# Mutating a minibinder against a DUF3775 domain-containing protein

The target was a DUF3775 domain-containing protein from an uncultured Roseobacter sp.

Target sequence: MLDIAVTKVAQIILYGHEIDRAEAELRGFLETLNEDECHSLIAIMWIGRDSFSADEYSEALETAKREAVTPTADYLIGTPHFADHLEAGLELLGTSASDAEQSLL

Starting binder sequence: MSEKKKKLLESLLDLQKDFEYMDGTSRTGLDYIKRNARKILEKNPGFEEARKRLEDIENKYPEPEDGFKFLEEFIDALIEELEQ

All structures and changes in binding described here were predicted by computation, and none was checked by experiment.

## Step 1: E10D

E10, in the binder's first helix, only grazed target H81. Shortening it to aspartate ranked better, and E10D entered the baseline. D10 rested against target H81, so the shorter side chain probably placed the same negative charge more suitably beside the histidine. Elsewhere, binder D14 gained a hydrogen bond to target H85, and binder Y21 gained one to the backbone of target A64.

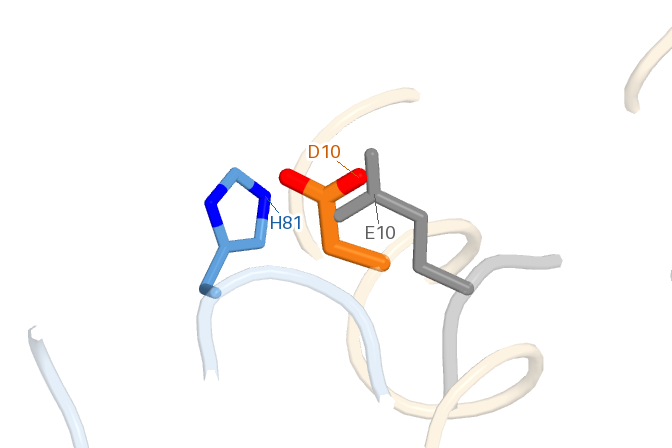
E10D, with the old side chain in gray, the new one in orange and target H81 in blue. These views use one predicted model apiece and draw its polar contacts as dashes; a bond that most other predictions lack is treated as absent in the text.

## Step 2: D14S

One helical turn along, binder D14 lay against target R49 and hydrogen-bonded to target H85. Serine here was predicted to be advantageous and was carried forward. S14 still touched R49 but gave up the H85 bond, while new hydrogen bonds joined binder D10 to target H81 and binder Y32 to target W46. A small, neutral residue may have let the surrounding interface settle more comfortably.

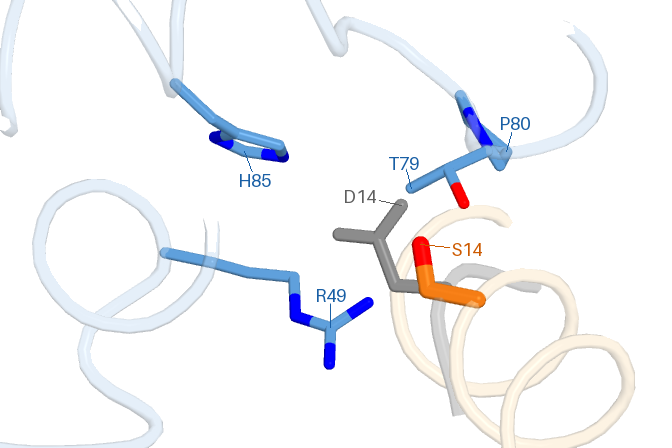
D14S with target R49, T79, P80 and H85.

## Step 3: D23E

Binder D23, in the loop after the first helix, made a backbone-to-backbone hydrogen bond with target E67. Lengthening it to glutamate ranked worse, so the baseline stood. E23 kept that bond and added contact with target V69. These contacts did not explain the decline.

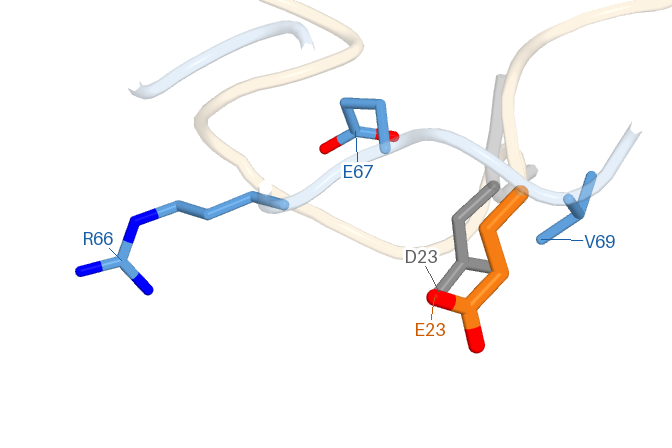
D23E beside target R66, E67 and V69.

## Step 4: R35W

In the binder's second helix, R35 leaned on target F52 and formed a salt bridge with target E56. The mutation to tryptophan was predicted to be damaging and was dropped. W35 made neither contact and merely brushed target S51. A rigid, neutral ring was probably a poor substitute for a flexible, positive side chain near this acidic part of the target.

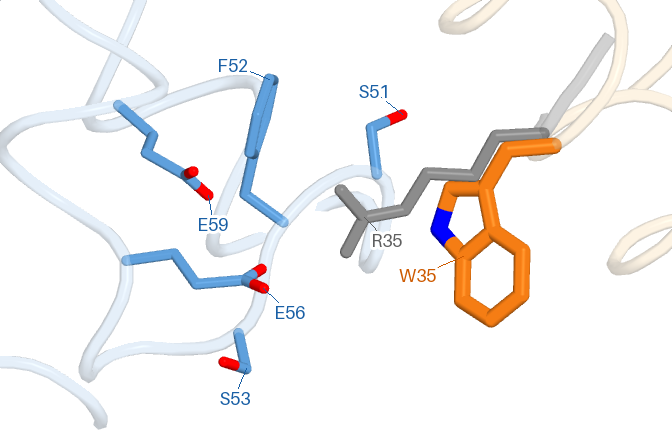
R35W with target S51, F52, S53, E56 and E59.

## Step 5: D18K

Binder D18, in the first helix, formed a salt bridge with target R49 and a hydrogen bond with target Y75. With lysine in its place, the design ranked far worse, and D18 stayed. The mutant could not be placed on the target with confidence, leaving no new contacts to interpret. The likely cause was the charge reversal, which would turn attraction to R49 into repulsion and remove the acceptor for the Y75 hydroxyl.

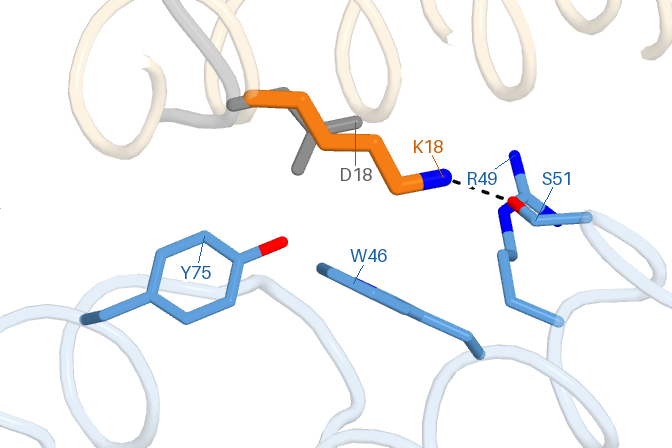
D18K with target W46, R49, S51 and Y75.

## Step 6: Y21F+M22L+Y32F

Binder Y21, at the end of the first helix, nestled among target I42, W46, A68 and Y75, its backbone bonded to that of target V69. The binder's loop residue M22 touched target W46 and E67. In its second helix, Y32 lay against target W46, S51 and F52 and hydrogen-bonded to W46 and R49. Changing both tyrosines to phenylalanine and the methionine to leucine ranked better, giving a new baseline.

F21 kept the old contacts and added target T70, L22 touched what methionine had, and F32 retained the packing without the hydrogen bonds. Target E67 traded its hydrogen bonds with binder D23, S26 and G29 for one with binder T28. More hydrophobic side chains may have suited the surface around target W46, but no single mutation could be credited.

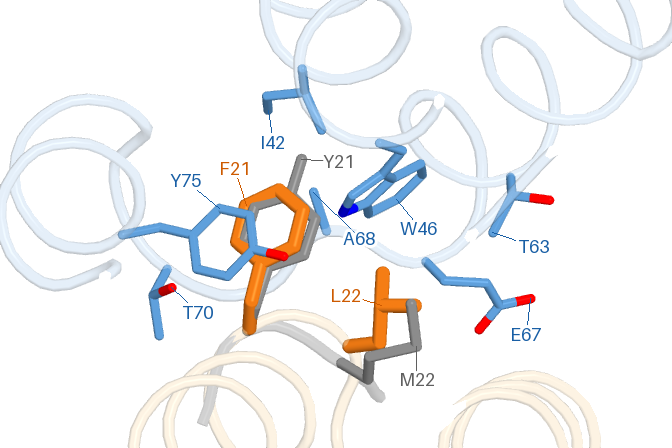
Y21F+M22L among target I42, W46, E67, A68, T70 and Y75.

## Step 7: D10Q

Binder D10 now sat against target P80 and H81, with a hydrogen bond to the histidine. Glutamine ranked worse and was not kept. Q10 preserved the bond and the packing with H81 but no longer rested on P80. Either its extra length or its lack of charge could have been responsible, and length would agree with step 1.

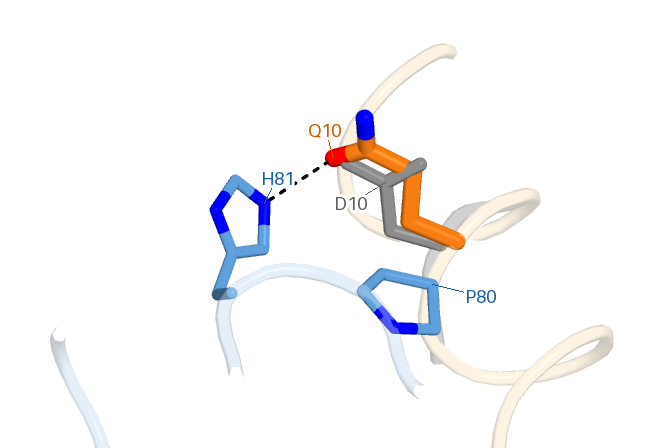
D10Q next to target P80 and H81.

## Step 8: K6F+S26I+F32L

In the binder, K6 of the first helix had no lasting target contact, S26 of the loop skimmed target E67, and F32 pressed against target W46, S51 and F52. Mutating them to phenylalanine, isoleucine and leucine, respectively, was predicted to be severely damaging, and all three mutations were discarded.

F6 and I26 engaged the target no more than their predecessors, whereas L32 left its former partners for target T63. The hydrogen bond from binder N36 to target S51 also vanished, as did a salt bridge from binder R35 to target E59. Loss of the aromatic ring at position 32 was the most plausible cause, although it was not tested alone.

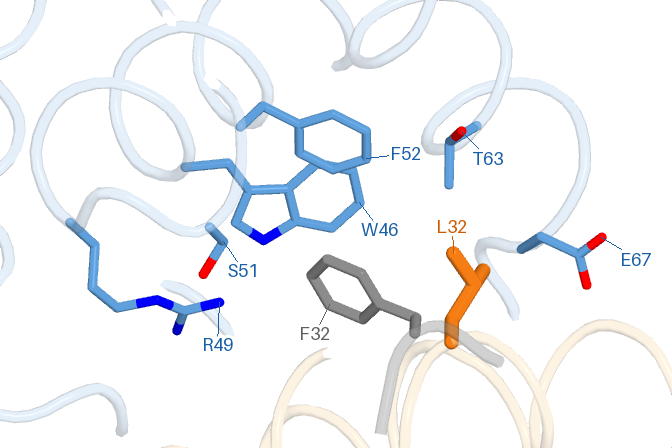
F32L with target W46, S51, F52 and T63.

## Step 9: E20P

Binder E20, near the end of the first helix, had only glancing contact with target V69 and T70. Proline ranked far worse, leaving the baseline unchanged. P20 touched the same residues just as lightly, which suggested a backbone effect. Proline lacks the amide hydrogen used in helical hydrogen bonds, and it may have strained the turn that presented binder F21. Farther away, binder T28 lost its hydrogen bond to target E67, and binder R35 its salt bridge to target E59.

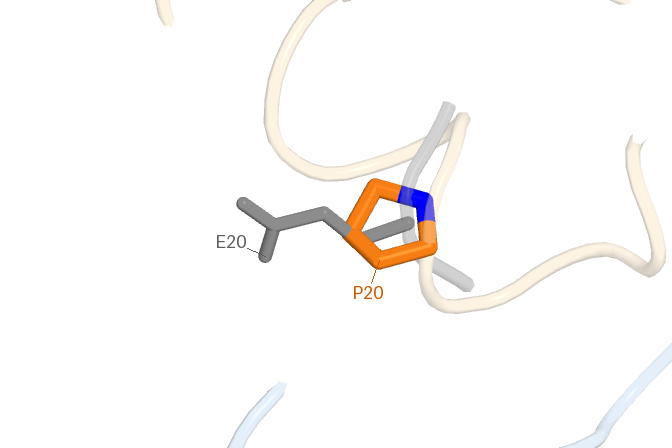
E20P, with no target residue near enough to be drawn.

## Step 10: F21I

The ring of binder F21 contacted target I42, W46, A68, T70 and Y75. Replacing it with isoleucine was predicted to be highly damaging, so F21 remained. I21 held on to the backbone bond with target V69 and most of the packing, but lost I42 and W46. Hydrophobicity alone was apparently insufficient, since the shorter, branched side chain did not reach as far as the ring.

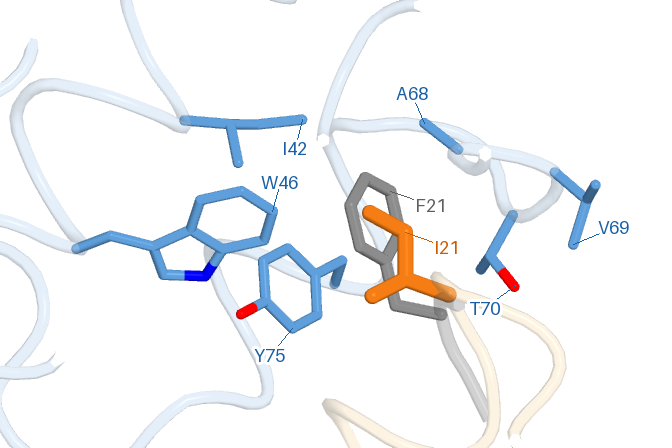
F21I among target I42, W46, A68, V69, T70 and Y75.

## Step 11: L22A

Binder L22 lay against target W46 and E67. Trimming it to alanine was predicted to be tolerated, with about the same rank, and the baseline kept leucine. A22 only brushed target E67 and V69, but binder F21 and G29 picked up contacts with target E67, and binder T28 met target R66. Either these adjustments compensated or the leucine had contributed little.

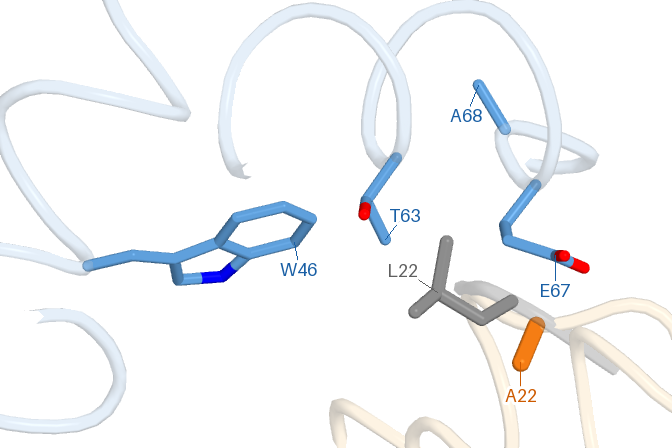
L22A with target W46, T63, E67 and A68.

## Step 12: F21Y

This mutation returned tyrosine to binder position 21, where phenylalanine touched target I42, W46, A68, T70 and Y75. The design ranked about level with the baseline, which retained F21. Y21 lost T70 but kept the rest, including I42 and W46, which isoleucine had missed. The ring therefore seemed to matter much more than the hydroxyl, and the gain in step 6 probably owed little to Y21F itself.

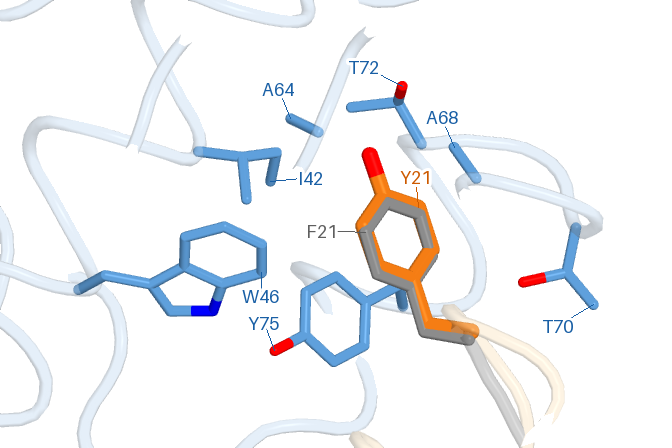
F21Y among target I42, W46, A64, A68, T70 and Y75.

## Step 13: S14L

Binder S14 was in light contact with target R49, T79 and P80. Leucine there ranked far worse and was rejected. L14 packed against T79 and P80, while binder D10 lost its packing with target P80 and H81. The bulkier residue may have wedged this part of the helix away from the target, gaining contact at its neighbor's expense.

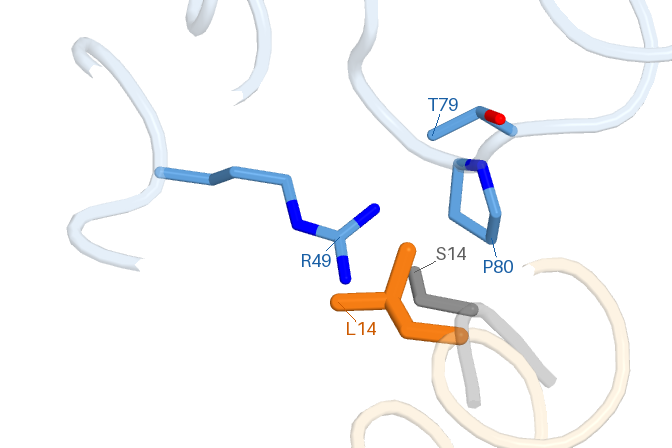
S14L beside target R49, T79 and P80.

## Step 14: D10E+D23E+R35M

Binder D10 engaged target P80 and H81, and binder D23 touched target V69. Binder R35 rested on target F52, bonded to the backbone of target S51 and formed salt bridges with target E56 and E59. Lengthening both aspartates and replacing the arginine with methionine was predicted to be damaging, so none of this was adopted.

E10 kept H81 but lost P80, E23 only grazed V69, and M35 was left with a faint touch on S51. Each position had already fared worse with the same or another substitute, so any of these mutations could have contributed.

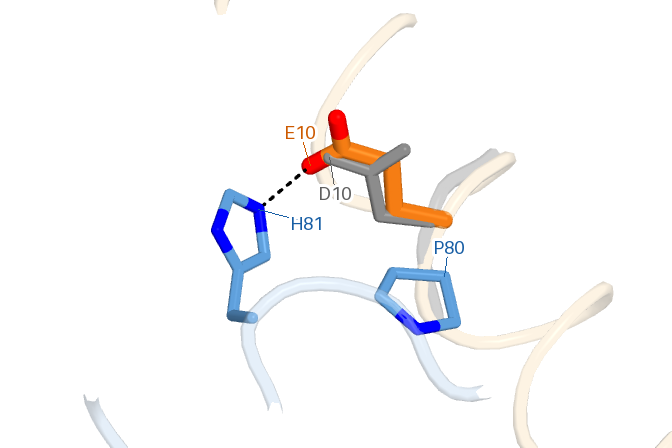
D10E next to target P80 and H81.

## Step 15: D10V

Valine replaced binder D10, which had packed against target P80 and H81 and hydrogen-bonded to the latter. The result ranked worse, and aspartate stayed. V10 touched only P80, having no polar group to offer the histidine. Taken with glutamate and glutamine, this suggested that the site favored a side chain both short and able to hydrogen-bond.

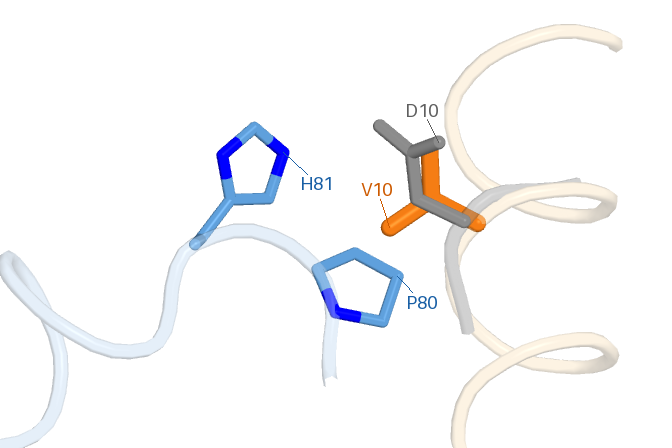
D10V with target P80 and H81.

## Step 16: M1P

M1, at the binder's N-terminus, had no persistent contact with the target. Proline was predicted to be advantageous and joined the baseline. P1 made no steady contact either. Elsewhere, binder D23 moved from target V69 to target E67, regaining its backbone bond despite bringing like charges close, and binder L13 and F21 lost contact with target P80 and T70, respectively. The contacts offered no clear explanation for the gain.

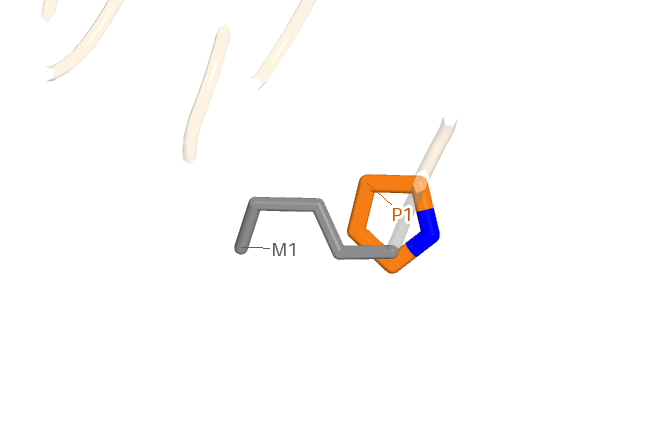
M1P, with no target residue close enough to be shown.

## Step 17: K17A

Binder K17, in the first helix, lay across target Y75 and G78. Alanine ranked about the same, and the baseline kept lysine. A17 still touched Y75 but no longer reached G78, suggesting that the charge and outer part of the lysine added little.

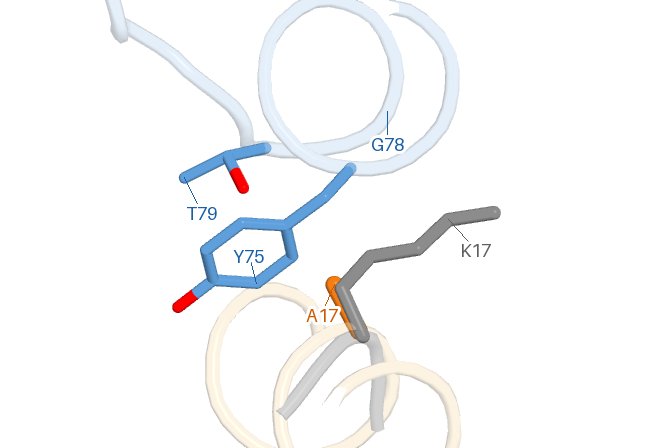
K17A beside target Y75, G78 and T79.

## Step 18: D23E+T25G+K43R

In the binder's loop, D23 lay against target E67 and shared a backbone hydrogen bond with it, while T25 had no stable target contact. Binder K43, in the second helix, formed a salt bridge with target D50. Substituting glutamate, glycine and arginine, respectively, ranked worse, and the baseline held.

E23 kept the backbone bond and added target V69, G25 found no steady partner, and R43 preserved the salt bridge. Binder D10 lost contact with target P80, and binder L22 with target W46. D23E was a reasonable suspect given step 3, though glycine might also have loosened the loop, and the effects could not be separated.

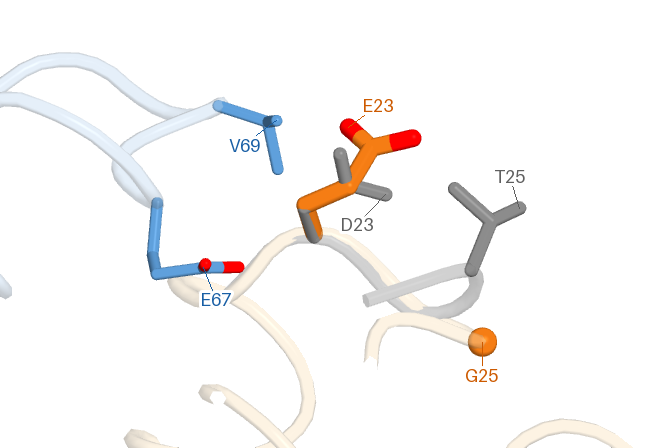
D23E+T25G near target E67 and V69.

## The final design and what the predictions favored

The best design came from step 16 and carried M1P+E10D+D14S+Y21F+M22L+Y32F. It ranked far better than the starting binder, and its interface was predicted with confidence.

Final binder sequence: PSEKKKKLLDSLLSLQKDFEFLDGTSRTGLDFIKRNARKILEKNPGFEEARKRLEDIENKYPEPEDGFKFLEEFIDALIEELEQ

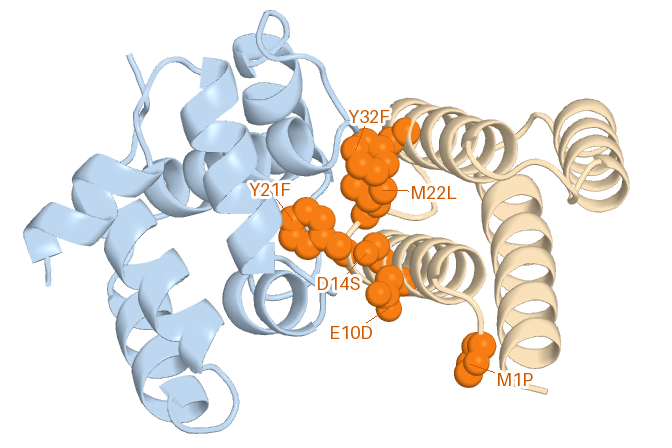
The final complex, with the target in pale blue, the binder in pale orange and side chains that differ from the start as orange spheres.

The predictions favored a binder with aromatic residues against target W46. Binder position 21 accepted phenylalanine or tyrosine, both of which reached target I42 and W46, but not isoleucine. Phenylalanine at binder position 32 covered target W46, S51 and F52, although the evidence for it came only from combined mutations.

Around these rings, the favored binder had D18 paired with target R49 and Y75, a short, hydrogen-bonding aspartate at position 10 beside target P80 and H81, and a small, neutral serine at position 14. Aspartate was preferred to glutamate at binder position 23. Arginine was preferred at binder position 35, though its salt bridges were absent from the final model. Binder positions 17 and 22 each tolerated alanine, and the benefit of P1 remained unexplained.

The binder changes that the predictions most clearly disfavored were a positive charge at 18, bulk at 14, proline in the helix at 20, and loss of the aromatic ring at 21 and probably at 32.